The target is the thiamine biosynthesis protein ThiS from Arthrobacter.

Target sequence: MLLPDVLAPAAGGTRELSVPGTAGLTVGSLLDGLGEKFPVLERRIRDETGTVRRFVNIYVDGEDIRGLDRQHSAVGPGSEVMILQSIAGG

Starting minibinder: SSREYFRELIRKGRNALKNRESPKTLLSLAIRLFAFIMLSGDEEEKKRAEKVIEEIVKLIEEKDKQQ

Computed backbone of the complex, before any changes:
């Protein structure tokens, strides 16, 4: 009864077929939804091309998404999503 | 539990607004709240979280206008 995993790109998309975790929520889709309802907030995280700004770091359950699957990183029920803004890096 | 976590997050958001915490802190809380709104089935908790996010947006927009 799990249809969402069928959206993997057809014949050519053989990367990470078994992405466990959520029923379709990723960092990217979270930010897309944010932009629909609260565009001011989304603009502080992503630029107009949809790329996360360089001084913005996003963590899911304490893990930087740059070490996971970036905006494709899964977000499940009970996941902690944290956004930190760094000007100079520390 | 995720419900208990959501309620605590709402509390944190309200306290951050009351204490006039930095825009960086408020933005992080708003994103976390929005994530739970997208995942939550409890309409009353979603409504409370949305109100907190709206207040955060209002503060950010007010700071933008002062420029």
């Amino acid at each position: 009864m799990l249809l969402p995993d069928v959206l993997a790109p057809a014949a050519g998309g053989t990367r990470e077929l078994s992405v466990p975790g959520t029923a379709g929520l990723t960092v990217g889709s979270l930010l897309d939804g944010l932009g629909e309802k609260f565009p001011v907030l989304e603009r502080r995280i992503r630029d107009e091309t949809g790329t996360v700004r360089r001084f913005v770091n996003i963590y899911v359950d304490g893990e930087d998404i740059r070490g996971l699957d970036r905006q494709h990183s899964a977000v499940g029920p009970g996941s902690e999503v944290m956004i930190l803004q760094s000007i100079a890096g520390g | 539990s995720s419900r208990e976590y959501f309620r605590e997050l709402i509390r944190k958001g309200r306290n951050a607004l009351k204490n006039r915490e930095s825009p960086k802190t408020l933005l992080s809380l708003a994103i976390r709240l929005f994530a739970f709104i997208m995942l939550s089935g409890d309409e009353e908790e979603k409504k409370r979280a949305e109100k907190v996010i709206e207040e955060i947006v209002k503060l950010i927009e007010e700071k933008d206008k002062q420029q």

All structures and binding outcomes here are computational predictions, and none has been measured.

We begin with three changes to the binder: leucine 27 to phenylalanine, alanine 30 to glycine and isoleucine 53 to valine. Predicted binding is reduced. Phe27 keeps the leucine's target partners, Leu41, Arg44, Ile45 and Gln85, and Val53 still meets target Phe38. Gly30 gives up a faint touch on target Leu41, while binder Lys24 loses its hold on target Gln85. Glycine may weaken the helix, but we cannot separate the three effects. The starting design remains our reference, the best so far, on which each round builds.

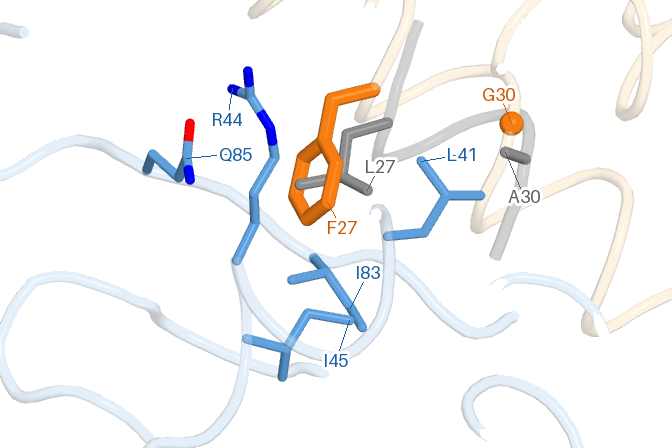
Leucine 27 to phenylalanine and alanine 30 to glycine near target Leu41, Arg44, Ile45, Ile83 and Gln85, with old side chains gray, new ones orange and target residues blue. Each close-up shows one of several predicted models, with close polar atoms joined by dashes; only those that persist from model to model count as bonds in the text.

Round two changes serine 28 to threonine, and predicted binding improves. In the binder's second helix, serine only grazed a target strand at Met82 and Ile83. Threonine rests against Met82 and hydrogen-bonds to the Ile83 backbone, while binder Ile31 and Arg32 gain contacts with target Val81. The added methyl group probably helps seat the helix along the strand. This becomes the reference.

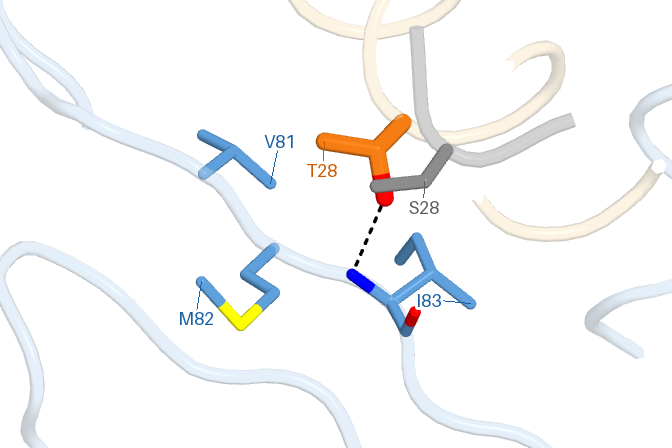
Serine 28 to threonine, with target Val81, Met82 and Ile83.

Next, alanine 35 to glycine sharply lowers predicted affinity. The alanine methyl lay against target Leu30, which glycine hardly reaches, and binder Ile31 and Arg32 lose their packing on target Val81. A small gap and a more flexible helix could both contribute.

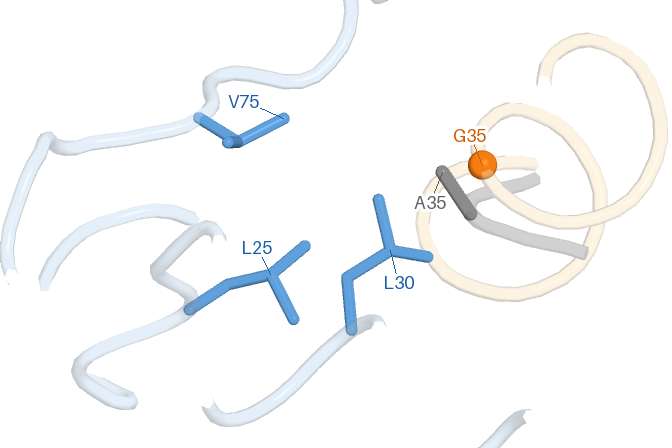
Alanine 35 to glycine, with target Leu25, Leu30 and Val75.

With arginine 32 to tyrosine, the design scores far below the reference. Arginine formed a salt bridge with target Glu80 and lay along Val81. Tyrosine keeps the hydrogen bond to the Val81 backbone but has no charge to offer, and meets target Pro4 instead. The whole binder shifts, picking up target Thr14 and Leu17 while losing contacts at Val81, Leu30 and Phe38. Arginine appears to help set its position.

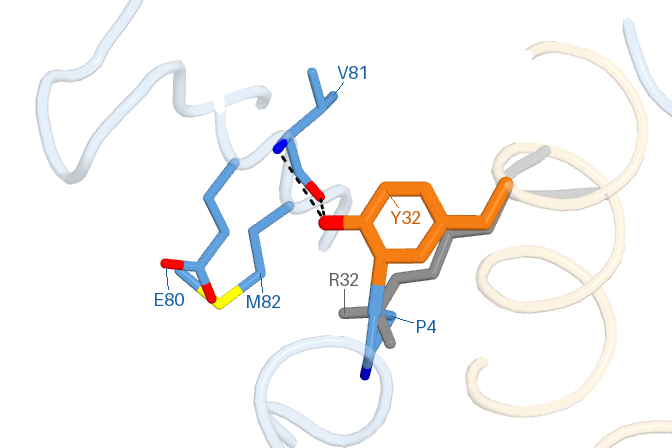
Arginine 32 to tyrosine, with target Pro4, Glu80, Val81 and Met82, the old binder laid onto the new pose.

Round five combines lysine 24 to methionine, leucine 27 to phenylalanine and isoleucine 53 to alanine. Predicted binding is greatly reduced. Met24 gains packing on target Leu84 and Gln85, and Phe27 retains the leucine's partners, but Ala53 no longer reaches target Phe38. Further along the third helix, binder Val57 and Ile60 lose target Leu41 and Arg44, and binder Arg32 also loses its hydrogen bond. The third helix may be loosening, though no single change can be blamed.

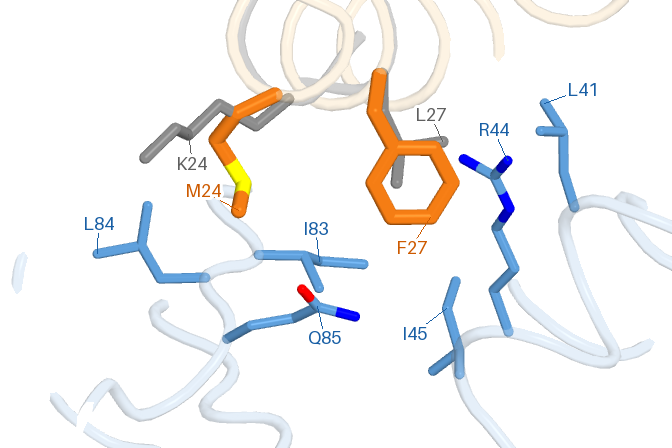
Leucine 27 to phenylalanine and lysine 24 to methionine, with target Leu41, Ile45, Ile83, Leu84 and Gln85, the old binder laid onto the new pose.

Changing isoleucine 31 to valine raises predicted affinity. Isoleucine touched target Leu30, Leu34, Ile45, Val81 and Ile83, whereas valine here keeps just Val81 and Ile83. The lost contacts do not explain a gain; perhaps the shorter side chain fits this hydrophobic groove with less crowding. We carry Val31 forward.

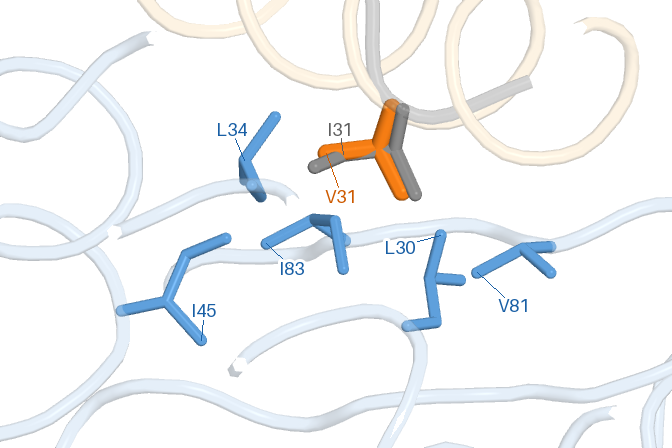
Isoleucine 31 to valine, with target Leu30, Leu34, Ile45, Val81 and Ile83.

In round seven, glutamate 50 to tryptophan reduces predicted binding. This third-helix glutamate paired with target Lys37. Tryptophan lies against Lys37 and Phe38, and other contacts appear at target Gln85 and Val40, but the extra packing apparently cannot replace the salt bridge.

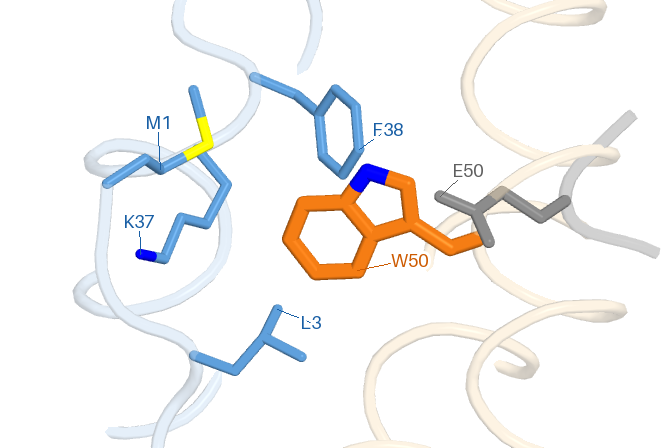
Glutamate 50 to tryptophan, with target Lys37 and Phe38.

Glycine 41 to serine leaves predicted binding essentially unchanged. Neither residue makes lasting contact with the target from this binder loop, and we keep the glycine.

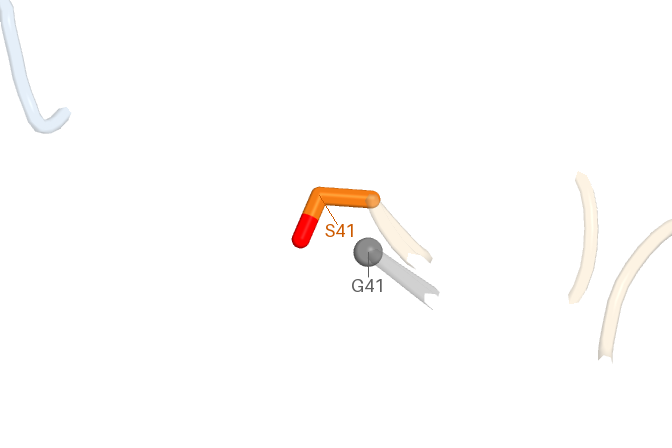
Glycine 41 to serine, with no target residue close enough to draw.

When we change aspartate 64 to asparagine, predicted affinity is lower. The salt bridge from the end of the third helix to target Arg44 becomes a hydrogen bond, and binder Leu39 loses target Gly76. Since the two side chains have nearly the same shape, the negative charge is probably what matters.

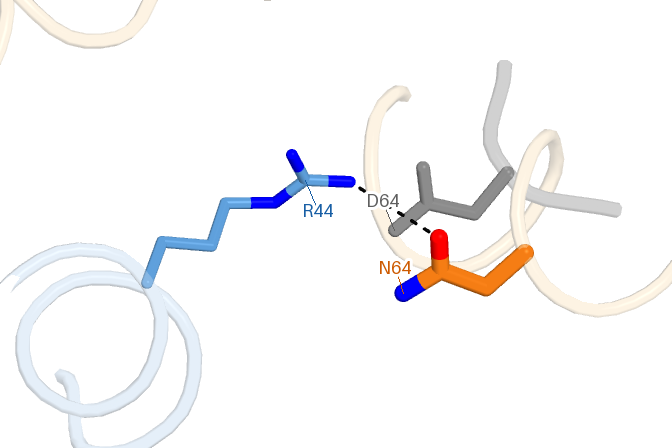
Aspartate 64 to asparagine, with target Arg44.

Round ten, lysine 24 to arginine, scores about level with the reference. Lysine only brushed target Gln85, and arginine hydrogen-bonds to its backbone. At this edge of the interface, the new bond may merely replace one with water. The reference stands.

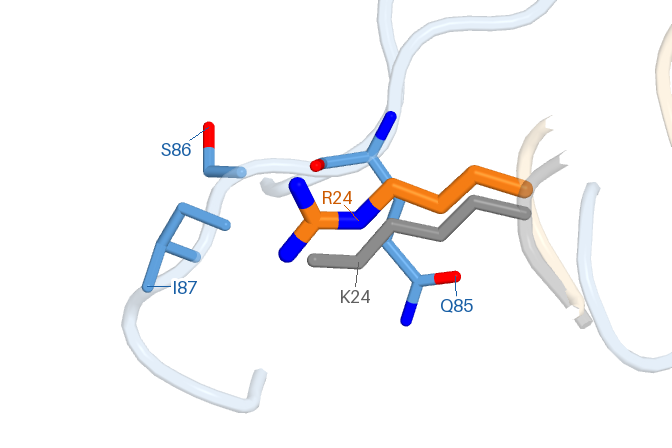
Lysine 24 to arginine, with target Gln85, Ser86 and Ile87.

Now take lysine 24 to glutamine, alanine 30 to glutamate and arginine 32 to tyrosine together. Predicted binding falls steeply. No reliable arrangement of the complex emerges, so there are no new contacts to read. Tyr32 was costly alone and is a likely contributor, though a charge near hydrophobic target Leu41 could add to the trouble.

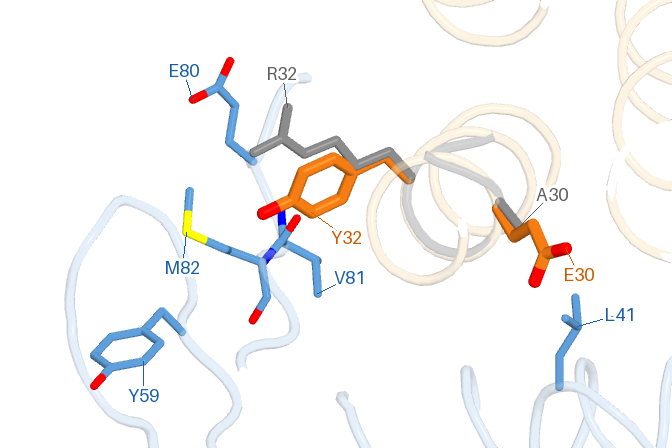
Arginine 32 to tyrosine and alanine 30 to glutamate, with target Leu41, Glu80, Val81 and Met82, the variant laid onto the earlier design's pose.

For phenylalanine 34 to isoleucine, predicted affinity is lower. The ring spread across a target helix, over Leu30, Gly33, Leu34 and Phe38. Isoleucine misses Gly33, although binder Met38 picks it up. A glycine leaves a shallow spot on a helix, which a flat ring probably covers better than a branched chain.

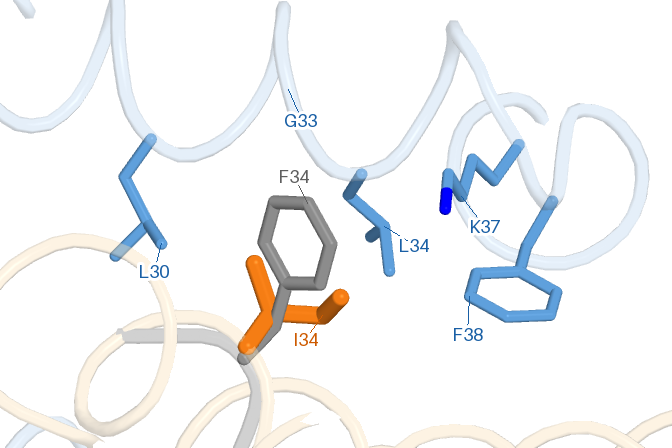
Phenylalanine 34 to isoleucine, with target Leu30, Gly33, Leu34, Lys37 and Phe38.

Round thirteen changes leucine 27 to tyrosine, and the design scores well below the reference, a large drop. Leucine nestled among target Leu41, Ile45 and Ile83. Tyrosine keeps Ile83 but trades the others for Arg44 and Gln85, hydrogen-bonding to the latter, and binder Val31 loses target Val81. Both earlier designs with Phe27 also fell, albeit with other changes, so this site may suit leucine better than a ring.

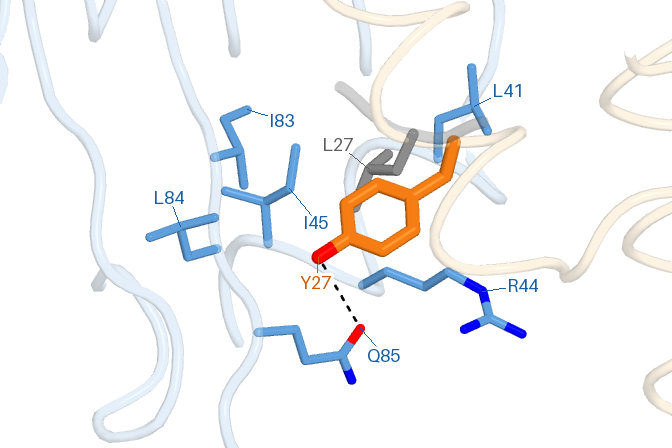
Leucine 27 to tyrosine, with target Leu41, Arg44, Ile45, Ile83 and Gln85.

Then come lysine 24 to alanine, leucine 39 to glutamine and lysine 47 to alanine. Predicted binding is improved. Position 24 remains marginal, and position 47 has no lasting target contact either way. Gln39 keeps target Leu25 and Pro77 while releasing Val75 and Gly76, and binder Arg32 gains packing on target Glu80. A polar side chain may suit the rim formed by these loops, but the contacts give no clear explanation and the credit belongs to the set. All three enter the reference.

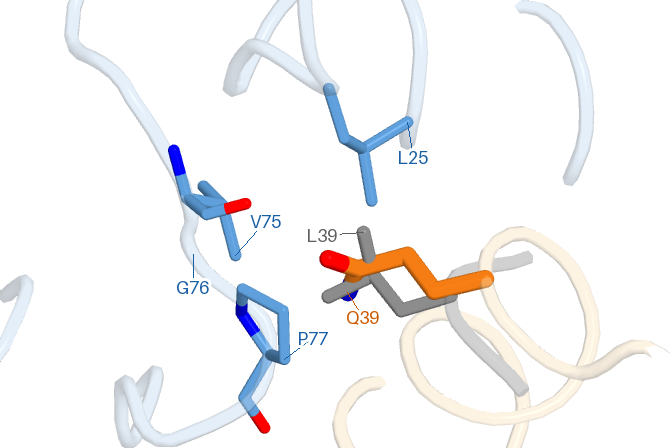
Leucine 39 to glutamine, with target Leu25, Val75, Gly76 and Pro77.

Round fifteen brings valine 31 to asparagine, glutamate 61 to methionine and aspartate 64 to lysine. Predicted affinity is far lower, and the binder finds no dependable placement. Asn31 would put a polar amide among target Leu30, Val81 and Ile83, and Lys64 would face the like charge of target Arg44. Either could be damaging, and we cannot isolate the effect of Met61 beside target Val40.

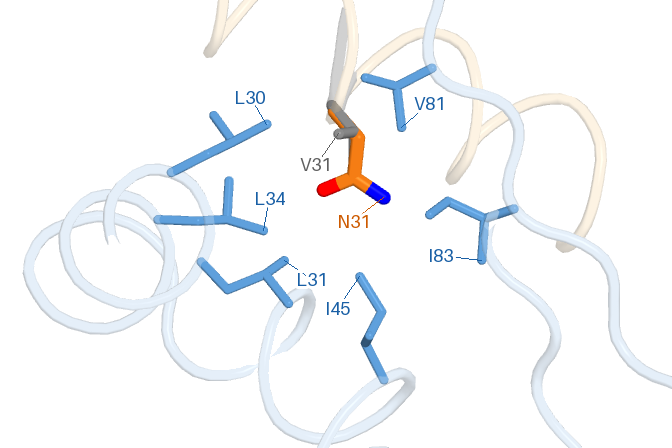
Valine 31 to asparagine, with target Leu30, Leu34, Val81 and Ile83, the variant laid onto the earlier design's pose.

Aspartate 42 to asparagine makes no appreciable difference to predicted binding, and we leave it behind. Unlike Asp64, this binder loop residue has no target partner, so its charge seems dispensable.

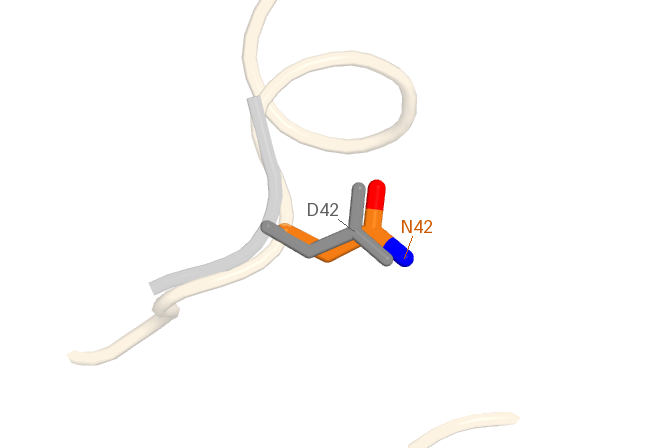
Aspartate 42 to asparagine, with no target residue near enough to show.

With glutamate 61 to glutamine, predicted affinity holds about steady. Both lie against target Val40, suggesting that this contact does not depend on charge. Binder Phe34 loses target Leu30 without evident cost. Glu61 stays.

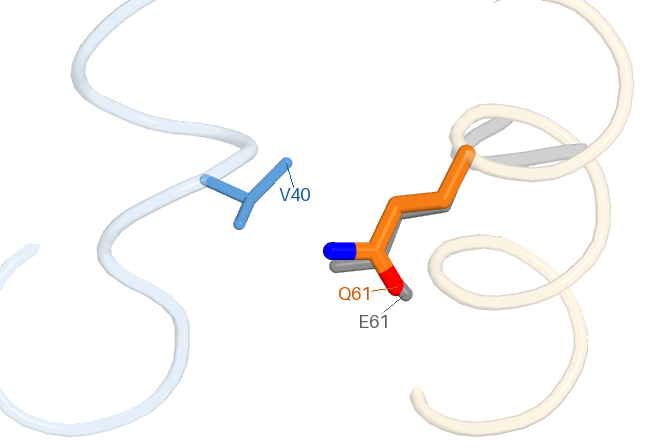
Glutamate 61 to glutamine, with target Val40.

Round eighteen joins tyrosine 5 to phenylalanine, methionine 38 to phenylalanine and isoleucine 60 to alanine. Predicted binding is much reduced. In the first helix, position 5 loses its light touch on target Ser79 and Glu80. Binder Phe38 keeps target Leu25 but loses Leu30, and Ala60 scarcely reaches target Arg44. Binder Arg32 also loses its hydrogen bond, and Phe34 its contact with target Lys37. These scattered losses may add up, in shares we cannot assign.

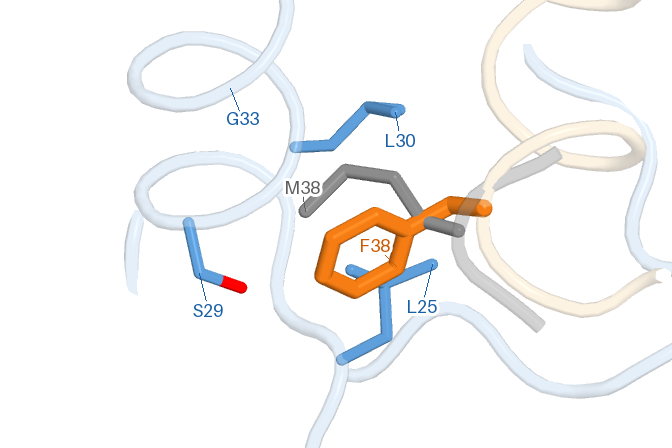
Methionine 38 to phenylalanine, with target Leu25, Ser29, Leu30 and Gly33.

Proline 23 to alanine leaves predicted binding much the same. At the start of the second helix, either residue only skims target Arg44, and we retain the proline.

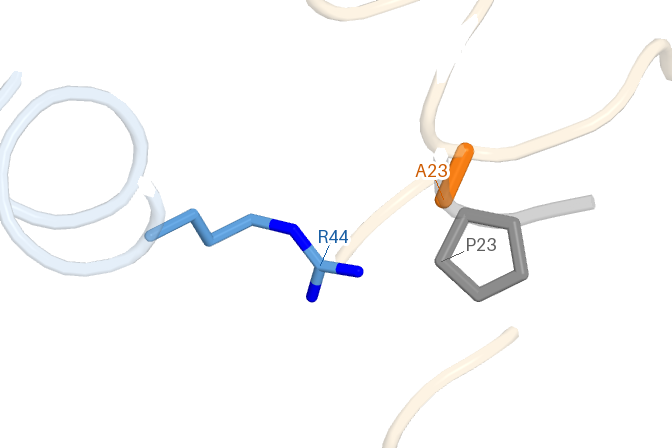
Proline 23 to alanine, with target Arg44.

The best design overall is the reference from round fourteen, carrying Ala24, Thr28, Val31, Gln39 and Ala47. Its predicted binding is far above that of the starting design, and its interface is modelled with confidence.

Final sequence: SSREYFRELIRKGRNALKNRESPATLLTLAVRLFAFIMQSGDEEEKARAEKVIEEIVKLIEEKDKQQ

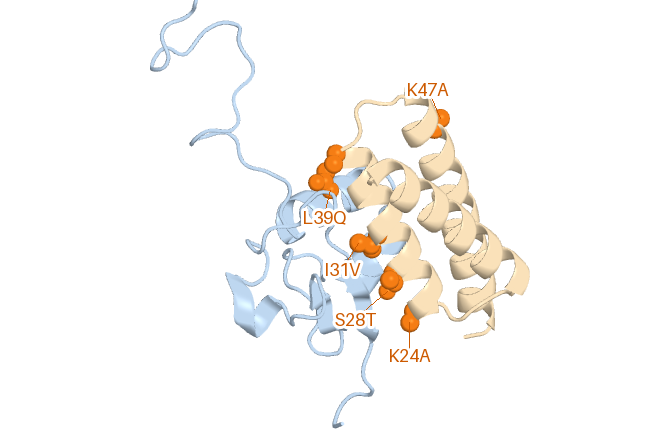
The whole final complex, with the target pale blue, the binder pale orange and side chains that differ from the start as orange spheres.

So what does ThiS want from a binder? The predictions favor a second helix fitted closely into the hydrophobic groove between the target's helices and its strand from Val81 to Ile83. On the binder, that means leucine at 27, a compact valine at 31, an aromatic ring at 34 and alanine at 35, with Met38 alongside. Thr28 and Arg32 hydrogen-bond to the strand's backbone, and Arg32 also pairs with target Glu80.

On the third helix, the predictions favor acidic residues at 50 and 64, opposite target Lys37 and Arg44. Between them, binder Ile53, Val57 and Ile60 cover target Phe38, Leu41 and Arg44, though none was changed alone. Binder positions 23, 24, 41, 42 and 61 tolerate the single changes tried.

The predictions argue against tyrosine at 27 or 32, glycine at 35, isoleucine at 34 and giving up the salt bridges. Less directly, they discourage a polar residue at 31. On this target, a good fit and matched charges appear to count for more than added bulk.